User: The target is a histidine kinase/HSP90-like ATPase domain-containing protein from Amycolatopsis: MPLLGAPHLAGLRRHLRELLGGEDEEAVARALVVVDTLASLACRHAHPPFTVRLRYAEGVSLRAEIRELRCGTLPGHAALRLPLHILDCLARTWCVDLQDHHGVLVAEVDLAG

The starting minibinder is: SDEFDPNEPPDPRAPLEIDLFVTFDERGRISRIAIIIRAVRSGRRLAAAFPPGSDRTVASVLARFRRALA

This is the structural model for those sequences.
């Protein structure tokens, strides 16, 4: 099990709820799941220290990004299958780019609505 | 076209662009939170960074920035 415990993910969720406090509840719920999905992947597969980068355009979108993914642990196989399915269901768009040394995963959630 | 006047007071209800950076250390703990808030039309900005668990929150920083725009 990774060392990242539920309290640390709860902290990220708390900050995200604070950030998105004026948005539609359903949109916030989708954003929380998307960001949790990215953060969970990063806990298992990123080079620490890593940063969850969130770009928030009020009433429009939330873009989440992890740039420190380890390519050797993400060979495009079963470990990504469920996370990417979740992104397919909940994100407006997503992209994964597994370059030689630094993998990037980006997802964008629509908040309009 | 969208004409920008830097001398005009910013509209406090104008949309914001906010970057939030949550850094996790090698034990999976949040070690740093940084926020950059930018009023899109005026270009005014605020940057702040704080450790987790401080009295400062994302919501409080946003509220302060909005009040400063009013």
């Amino acid at each position: 099990m990774p060392l990242l415990g539920a309290p640390h993910l709860a902290g990220l969720r708390r900050h995200l709820r604070e950030l998105l406090g004026g948005e539609d509840e359903e949109a916030v719920a989708r954003a929380l799941v998307v960001v949790d999905t990215l953060a969970s992947l990063a806990c298992r597969h990123a080079h620490p220290p890593f940063t969850v980068r969130l770009r928030y355009a009020e009433g429009v979108s939330l873009r989440a990004e992890i740039r420190e993914l380890r390519c050797g642990t993400l060979p495009g196989h079963a470990a990504l299958r469920l996370p990417l399915h979740i992104l397919d269901c909940l994100a407006r768009t997503w992209c994964v780019d597994l370059q030689d040394h630094h993998g990037v995963l980006v997802a964008e959630v629509d908040l309009a609505g | 076209s969208d004409e920008f006047d830097p001398n005009e007071p910013p509209d406090p209800r104008a949309p914001l662009e906010i970057d939030l950076f949550v850094t996790f250390d090698e034990r999976g703990r949040i070690s740093r939170i940084a926020i950059i808030i930018r009023a899109v039309r005026s270009g005014r900005r605020l940057a702040a960074a704080f450790p987790p668990g401080s009295d400062r929150t994302v919501a409080s920083v946003l509220a302060r920035f909005r009040r400063a725009l009013a």

Where do they meet?

Advisor: The binder's first strand pairs with the target's backbone from F50 to E58. Binder side chains also cover a target helix bearing L12, H15, E18 and L19. All structures and binding effects here are computed, not measured.

User: What does I33->S + A49->V do in the binder?

Advisor: It is predicted to improve binding and becomes the template for further replacements. On the second strand, serine keeps isoleucine's contact with target H15 and adds a hydrogen bond. Position 49, on the third strand, has no steady target contact. The new bond may explain the gain, though neither replacement is tested alone.

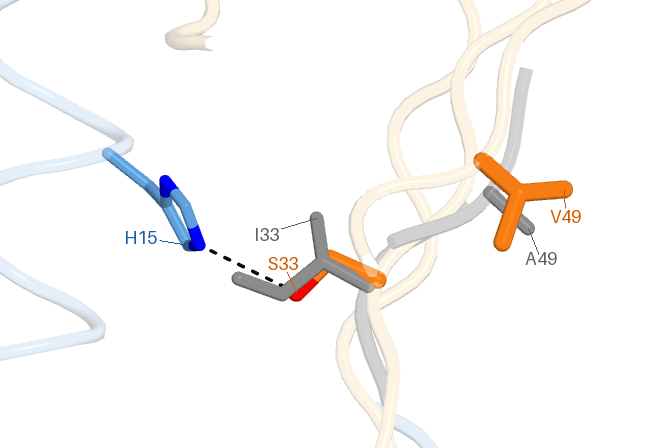
I33->S + A49->V near target H15, with old side chains gray, new ones orange and target residues blue. These views use one predicted model apiece and draw its polar contacts as dashes; only those that persist from model to model count as bonds in the text.

User: And L16->I + F24->S?

Advisor: The calculation strongly disfavors this design. Both first-strand positions keep their backbone pairing, but serine loses the ring's packing against target H8, L12, F50 and V52, and position 16 loses its other contacts with target E58. Uncovering that largely hydrophobic patch is a likely cost.

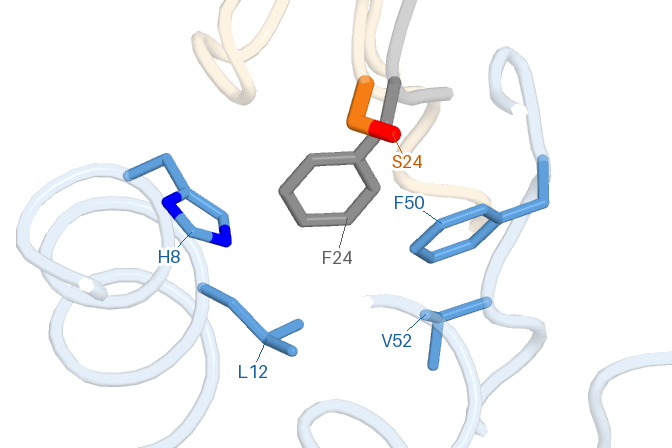
F24->S beside target H8, L12, F50 and V52.

User: What about V22->L?

Advisor: It comes out behind in the prediction. Like valine, leucine touches target L12 and H15 from the first strand, but binder S33 loses its hydrogen bond to that histidine and binder V58 loses contact with it. The extra bulk may disturb these neighbors.

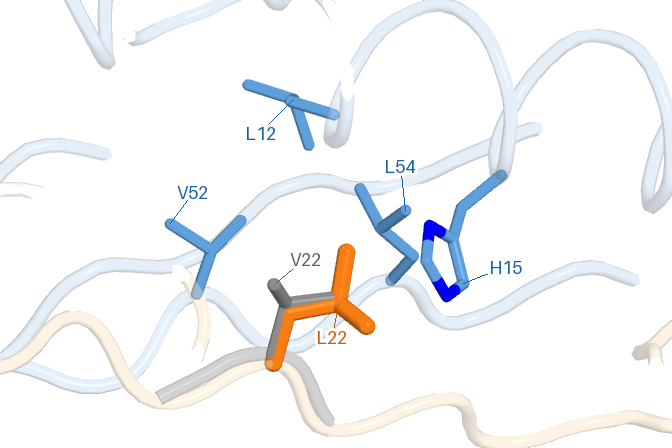
V22->L among target L12, H15, V52 and L54.

User: How does T23->Y fare?

Advisor: It is predicted to be neutral, so the template stays. This strand position trades a hydrogen bond to target T51 for packing against it, perhaps an even exchange.

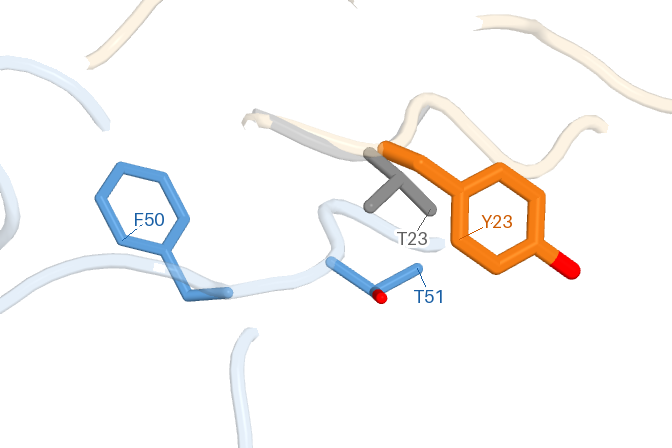
T23->Y beside target F50 and T51.

User: What about F24->I + I30->T?

Advisor: The pair is predicted to impair binding. Isoleucine at 24 still touches target F50 but no longer reaches target H8, L12 or V52. In the loop, threonine at 30 keeps contact with target G11 and adds target L12, apparently too little to replace the aromatic ring.

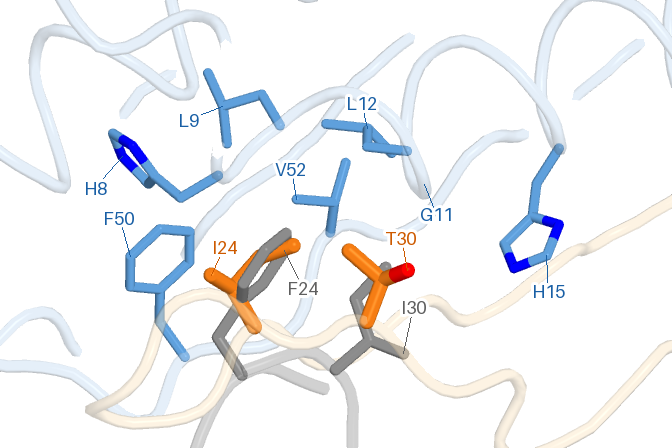
F24->I + I30->T with target H8, G11, L12, F50 and V52.

User: And P15->R + S33->N?

Advisor: This design comes out ahead in the prediction and becomes the template. Where the loop proline only grazes target E58, arginine forms a salt bridge. Asparagine preserves serine's hydrogen bond and packing with target H15, while binder F4 settles against target R53, L54 and R55. The charge pairing plausibly helps, but the credit cannot be divided.

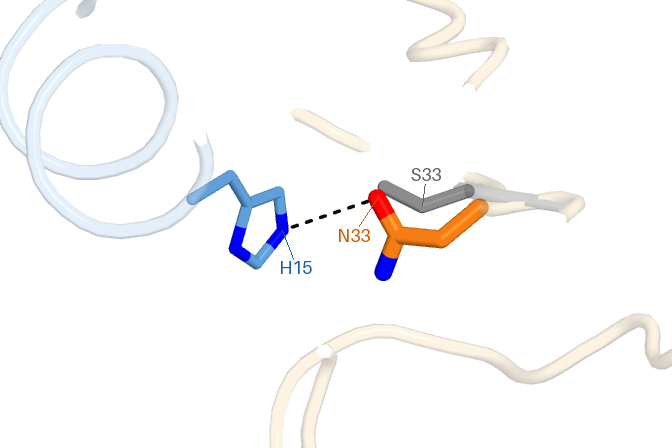
S33->N beside target H15.

User: Does R29->N matter?

Advisor: Predicted binding is about the same, and it is not kept. Either loop residue only brushes target H8, so there seems little to lose.

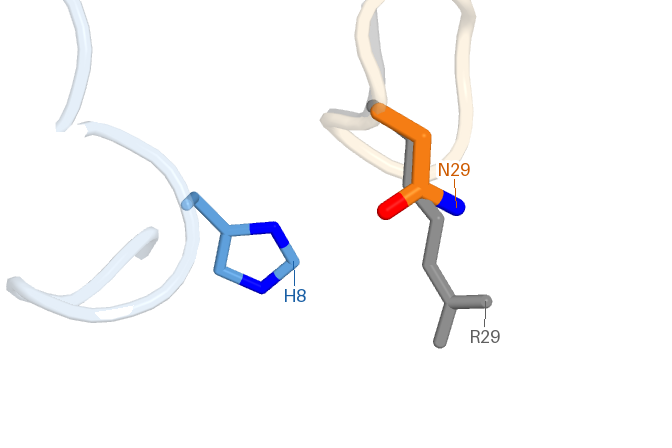
R29->N near target H8.

User: What happens with F21->T + V22->F?

Advisor: This design is less likely to bind, by the model. Threonine at 21 keeps contact with target T51 but loses target R53. Phenylalanine at 22 retains valine's partners, yet binder N33 stops packing against target H15. As with leucine, crowding is plausible, although losing the ring at 21 may also count.

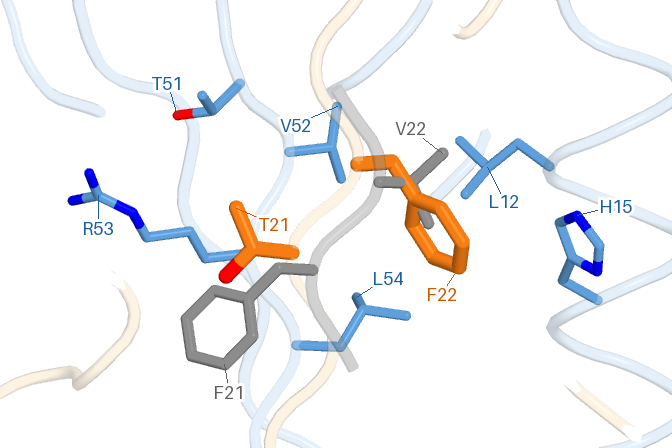
F21->T + V22->F with target L12, H15, T51, V52 and R53.

User: And L20->N + V58->Q?

Advisor: Together they are predicted to be deleterious. Asparagine on the strand gains a hydrogen bond to target H15 but gives up packing with target L19 and L54. On the binder's helix, valine lies against target H15, E18 and L19, whereas glutamine just skims the histidine. Polar side chains seem poorly suited to this leucine-lined surface.

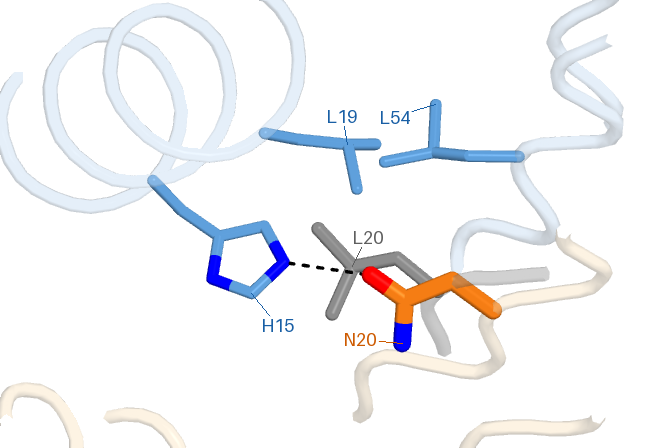
L20->N among target H15, L19 and L54.

User: What does E26->W do?

Advisor: It comes out level in the prediction and is set aside. Despite its size, tryptophan in this loop makes as little contact with target P48 and P49 as glutamate does.

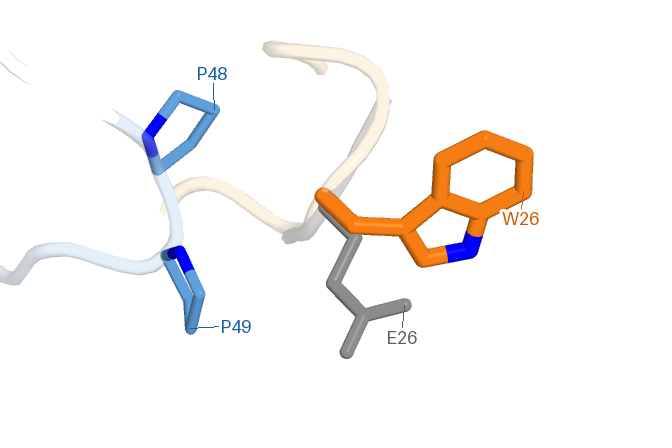
E26->W near target P48 and P49.

User: How about F4->L + V22->L?

Advisor: The calculation disfavors it. Loop position 4 leaves target R53, L54, R55 and E65 for target R67 and V106. Position 22 loses target L12, and binder N33 loses its hold on target H15. This echoes V22->L alone, leaving the contribution of F4->L uncertain.

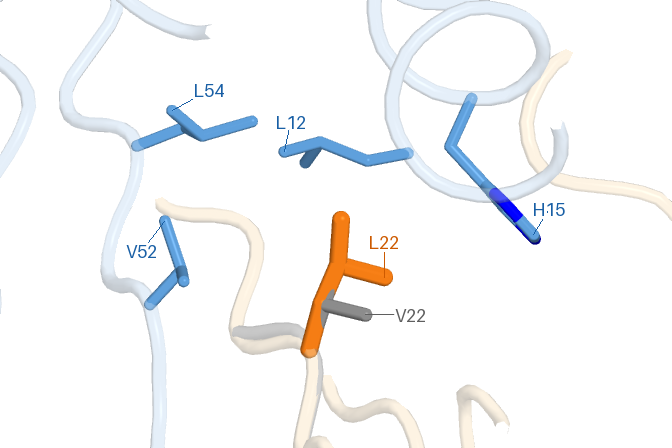
V22->L with target L12, H15, V52 and L54.

User: And D19->L?

Advisor: It is predicted to be beneficial and joins the template. This strand position exchanges a salt bridge with target R55 for packing against it. Binder E8 now also rests against that arginine and the backbone of binder P9 hydrogen-bonds to it, while binder F4 loses its packing on the target strand. Arginine has a hydrocarbon stem, so leucine may suit it while letting the binder's loop gather around.

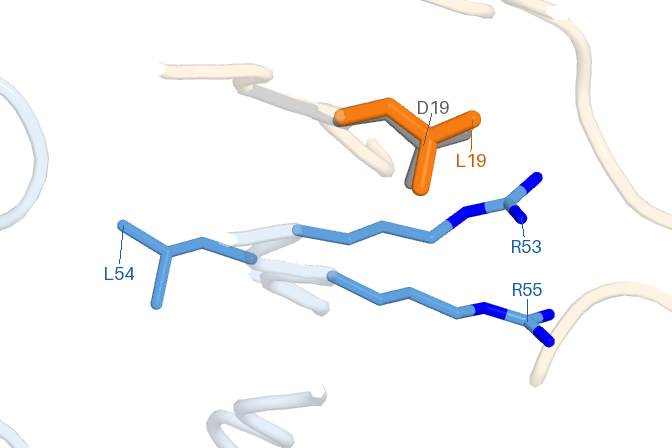
D19->L beside target R53, L54 and R55.

User: What about E17->W?

Advisor: That replacement is predicted to impair binding. Tryptophan on the first strand touches target R55 and A57, but glutamate's salt bridge to the arginine disappears. So do the bond from binder P9 and the salt bridge between binder E8 and target R63. The charge at 17 may help organize this cluster.

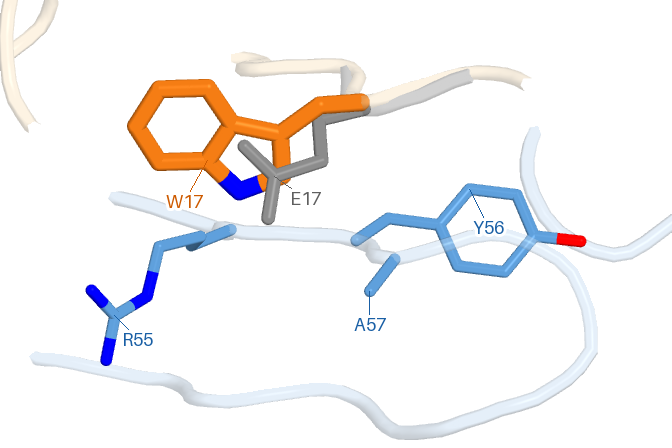
E17->W beside target R55, Y56 and A57.

User: How does L16->Y + A59->S fare?

Advisor: It falls far behind in the prediction. Serine on the helix adds a hydrogen bond to target E18, but tyrosine loses leucine's packing and backbone pairing with target E58. Binder E8 also loses its salt bridges to target R55 and R63. This end of the paired strands may be coming loose.

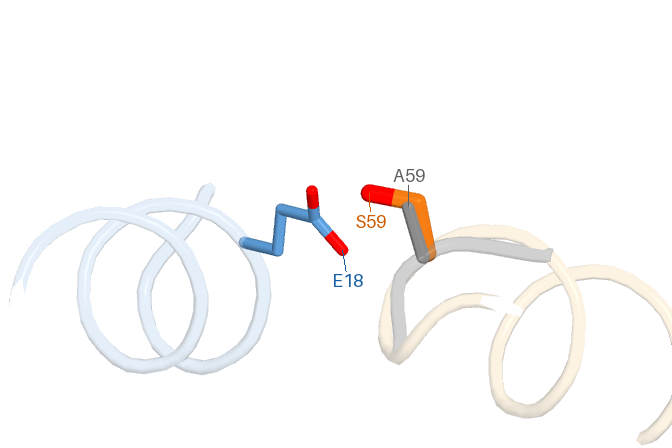
A59->S beside target E18.

User: And G28->S + T57->F?

Advisor: By the model, this design is much less likely to bind. Both are loop positions: serine gains packing with target H8, while residue 57 hardly meets target E18 either way. Elsewhere, binder E8, E17 and V22 lose contact with target R63, A57 and H15, respectively. The local contacts do not explain so large a drop; the loop may need glycine's flexibility.

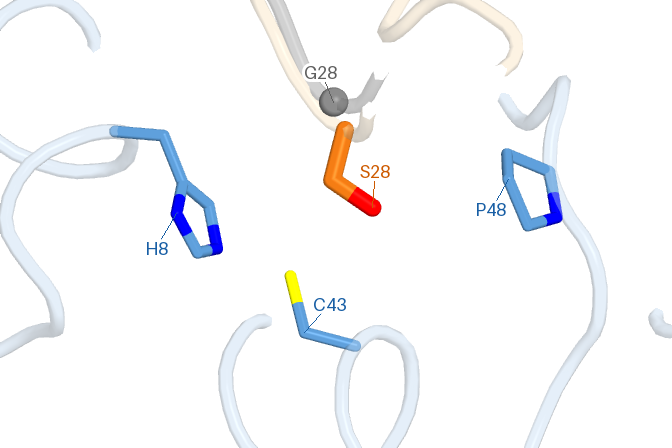
G28->S near target H8, C43 and P48.

User: What does D2->F + T23->R do?

Advisor: The predicted effect is neutral, leaving the template unchanged. Loop position 2 has no lasting target contact before or after. Arginine at 23 gives up the hydrogen bond to target T51 and leans on target P49.

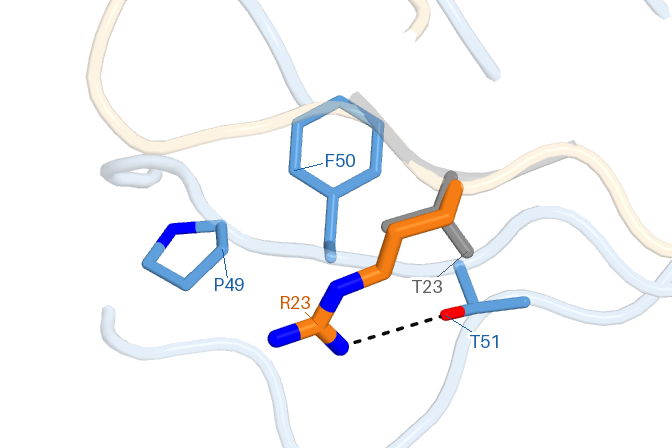
T23->R near target P49, F50 and T51.

User: And T23->H?

Advisor: The calculation has no clear preference, so threonine stays. Histidine keeps a hydrogen bond to target T51 and adds packing there without evident benefit, suggesting a tolerant position.

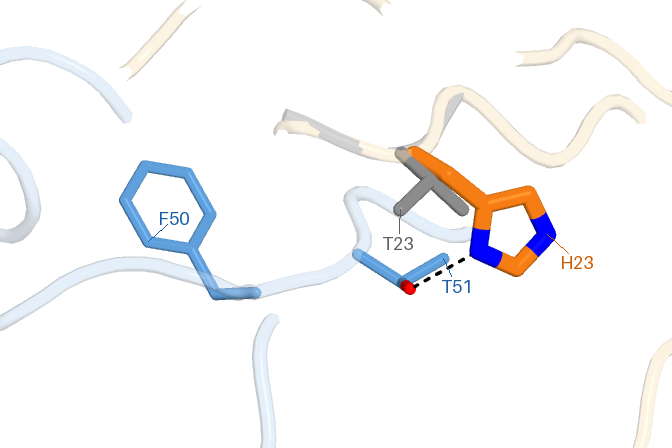
T23->H beside target F50 and T51.

User: Which design is best overall?

Advisor: The one carrying P15->R + D19->L + I33->N + A49->V, which comes out far ahead of the start with a confidently predicted interface: SDEFDPNEPPDPRARLEILLFVTFDERGRISRNAIIIRAVRSGRRLAAVFPPGSDRTVASVLARFRRALA

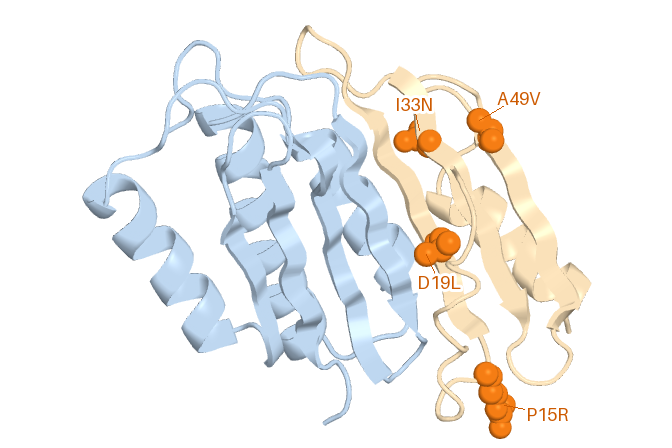
The final complex, with the target pale blue, the binder pale orange and side chains that differ from the start as orange spheres.

User: What does this target want from a binder?

Advisor: The predictions favor a strand paired to the target through binder positions 16, 18, 20, 22 and 24, all with hydrophobic side chains. They prefer compact valine at 22 and, judging from paired replacements, an aromatic ring at 24, leucines at 16 and 20, and valine at helix position 58.

Around that core, favored designs offer target H15 a small hydrogen-bonding partner at 33 and surround target R55 with leucine at 19 and glutamates at 8 and 17. Arginine at 15 may help, though its salt bridge is not evident in the final complex. Binder positions 2, 23, 26 and 29 tolerate the replacements tried.

The predictions argue against enlarging binder V22 or swapping binder E17 for a bulky aromatic and, less directly, against making the core polar, breaking the strand pairing, or altering binder G28 and T57 together.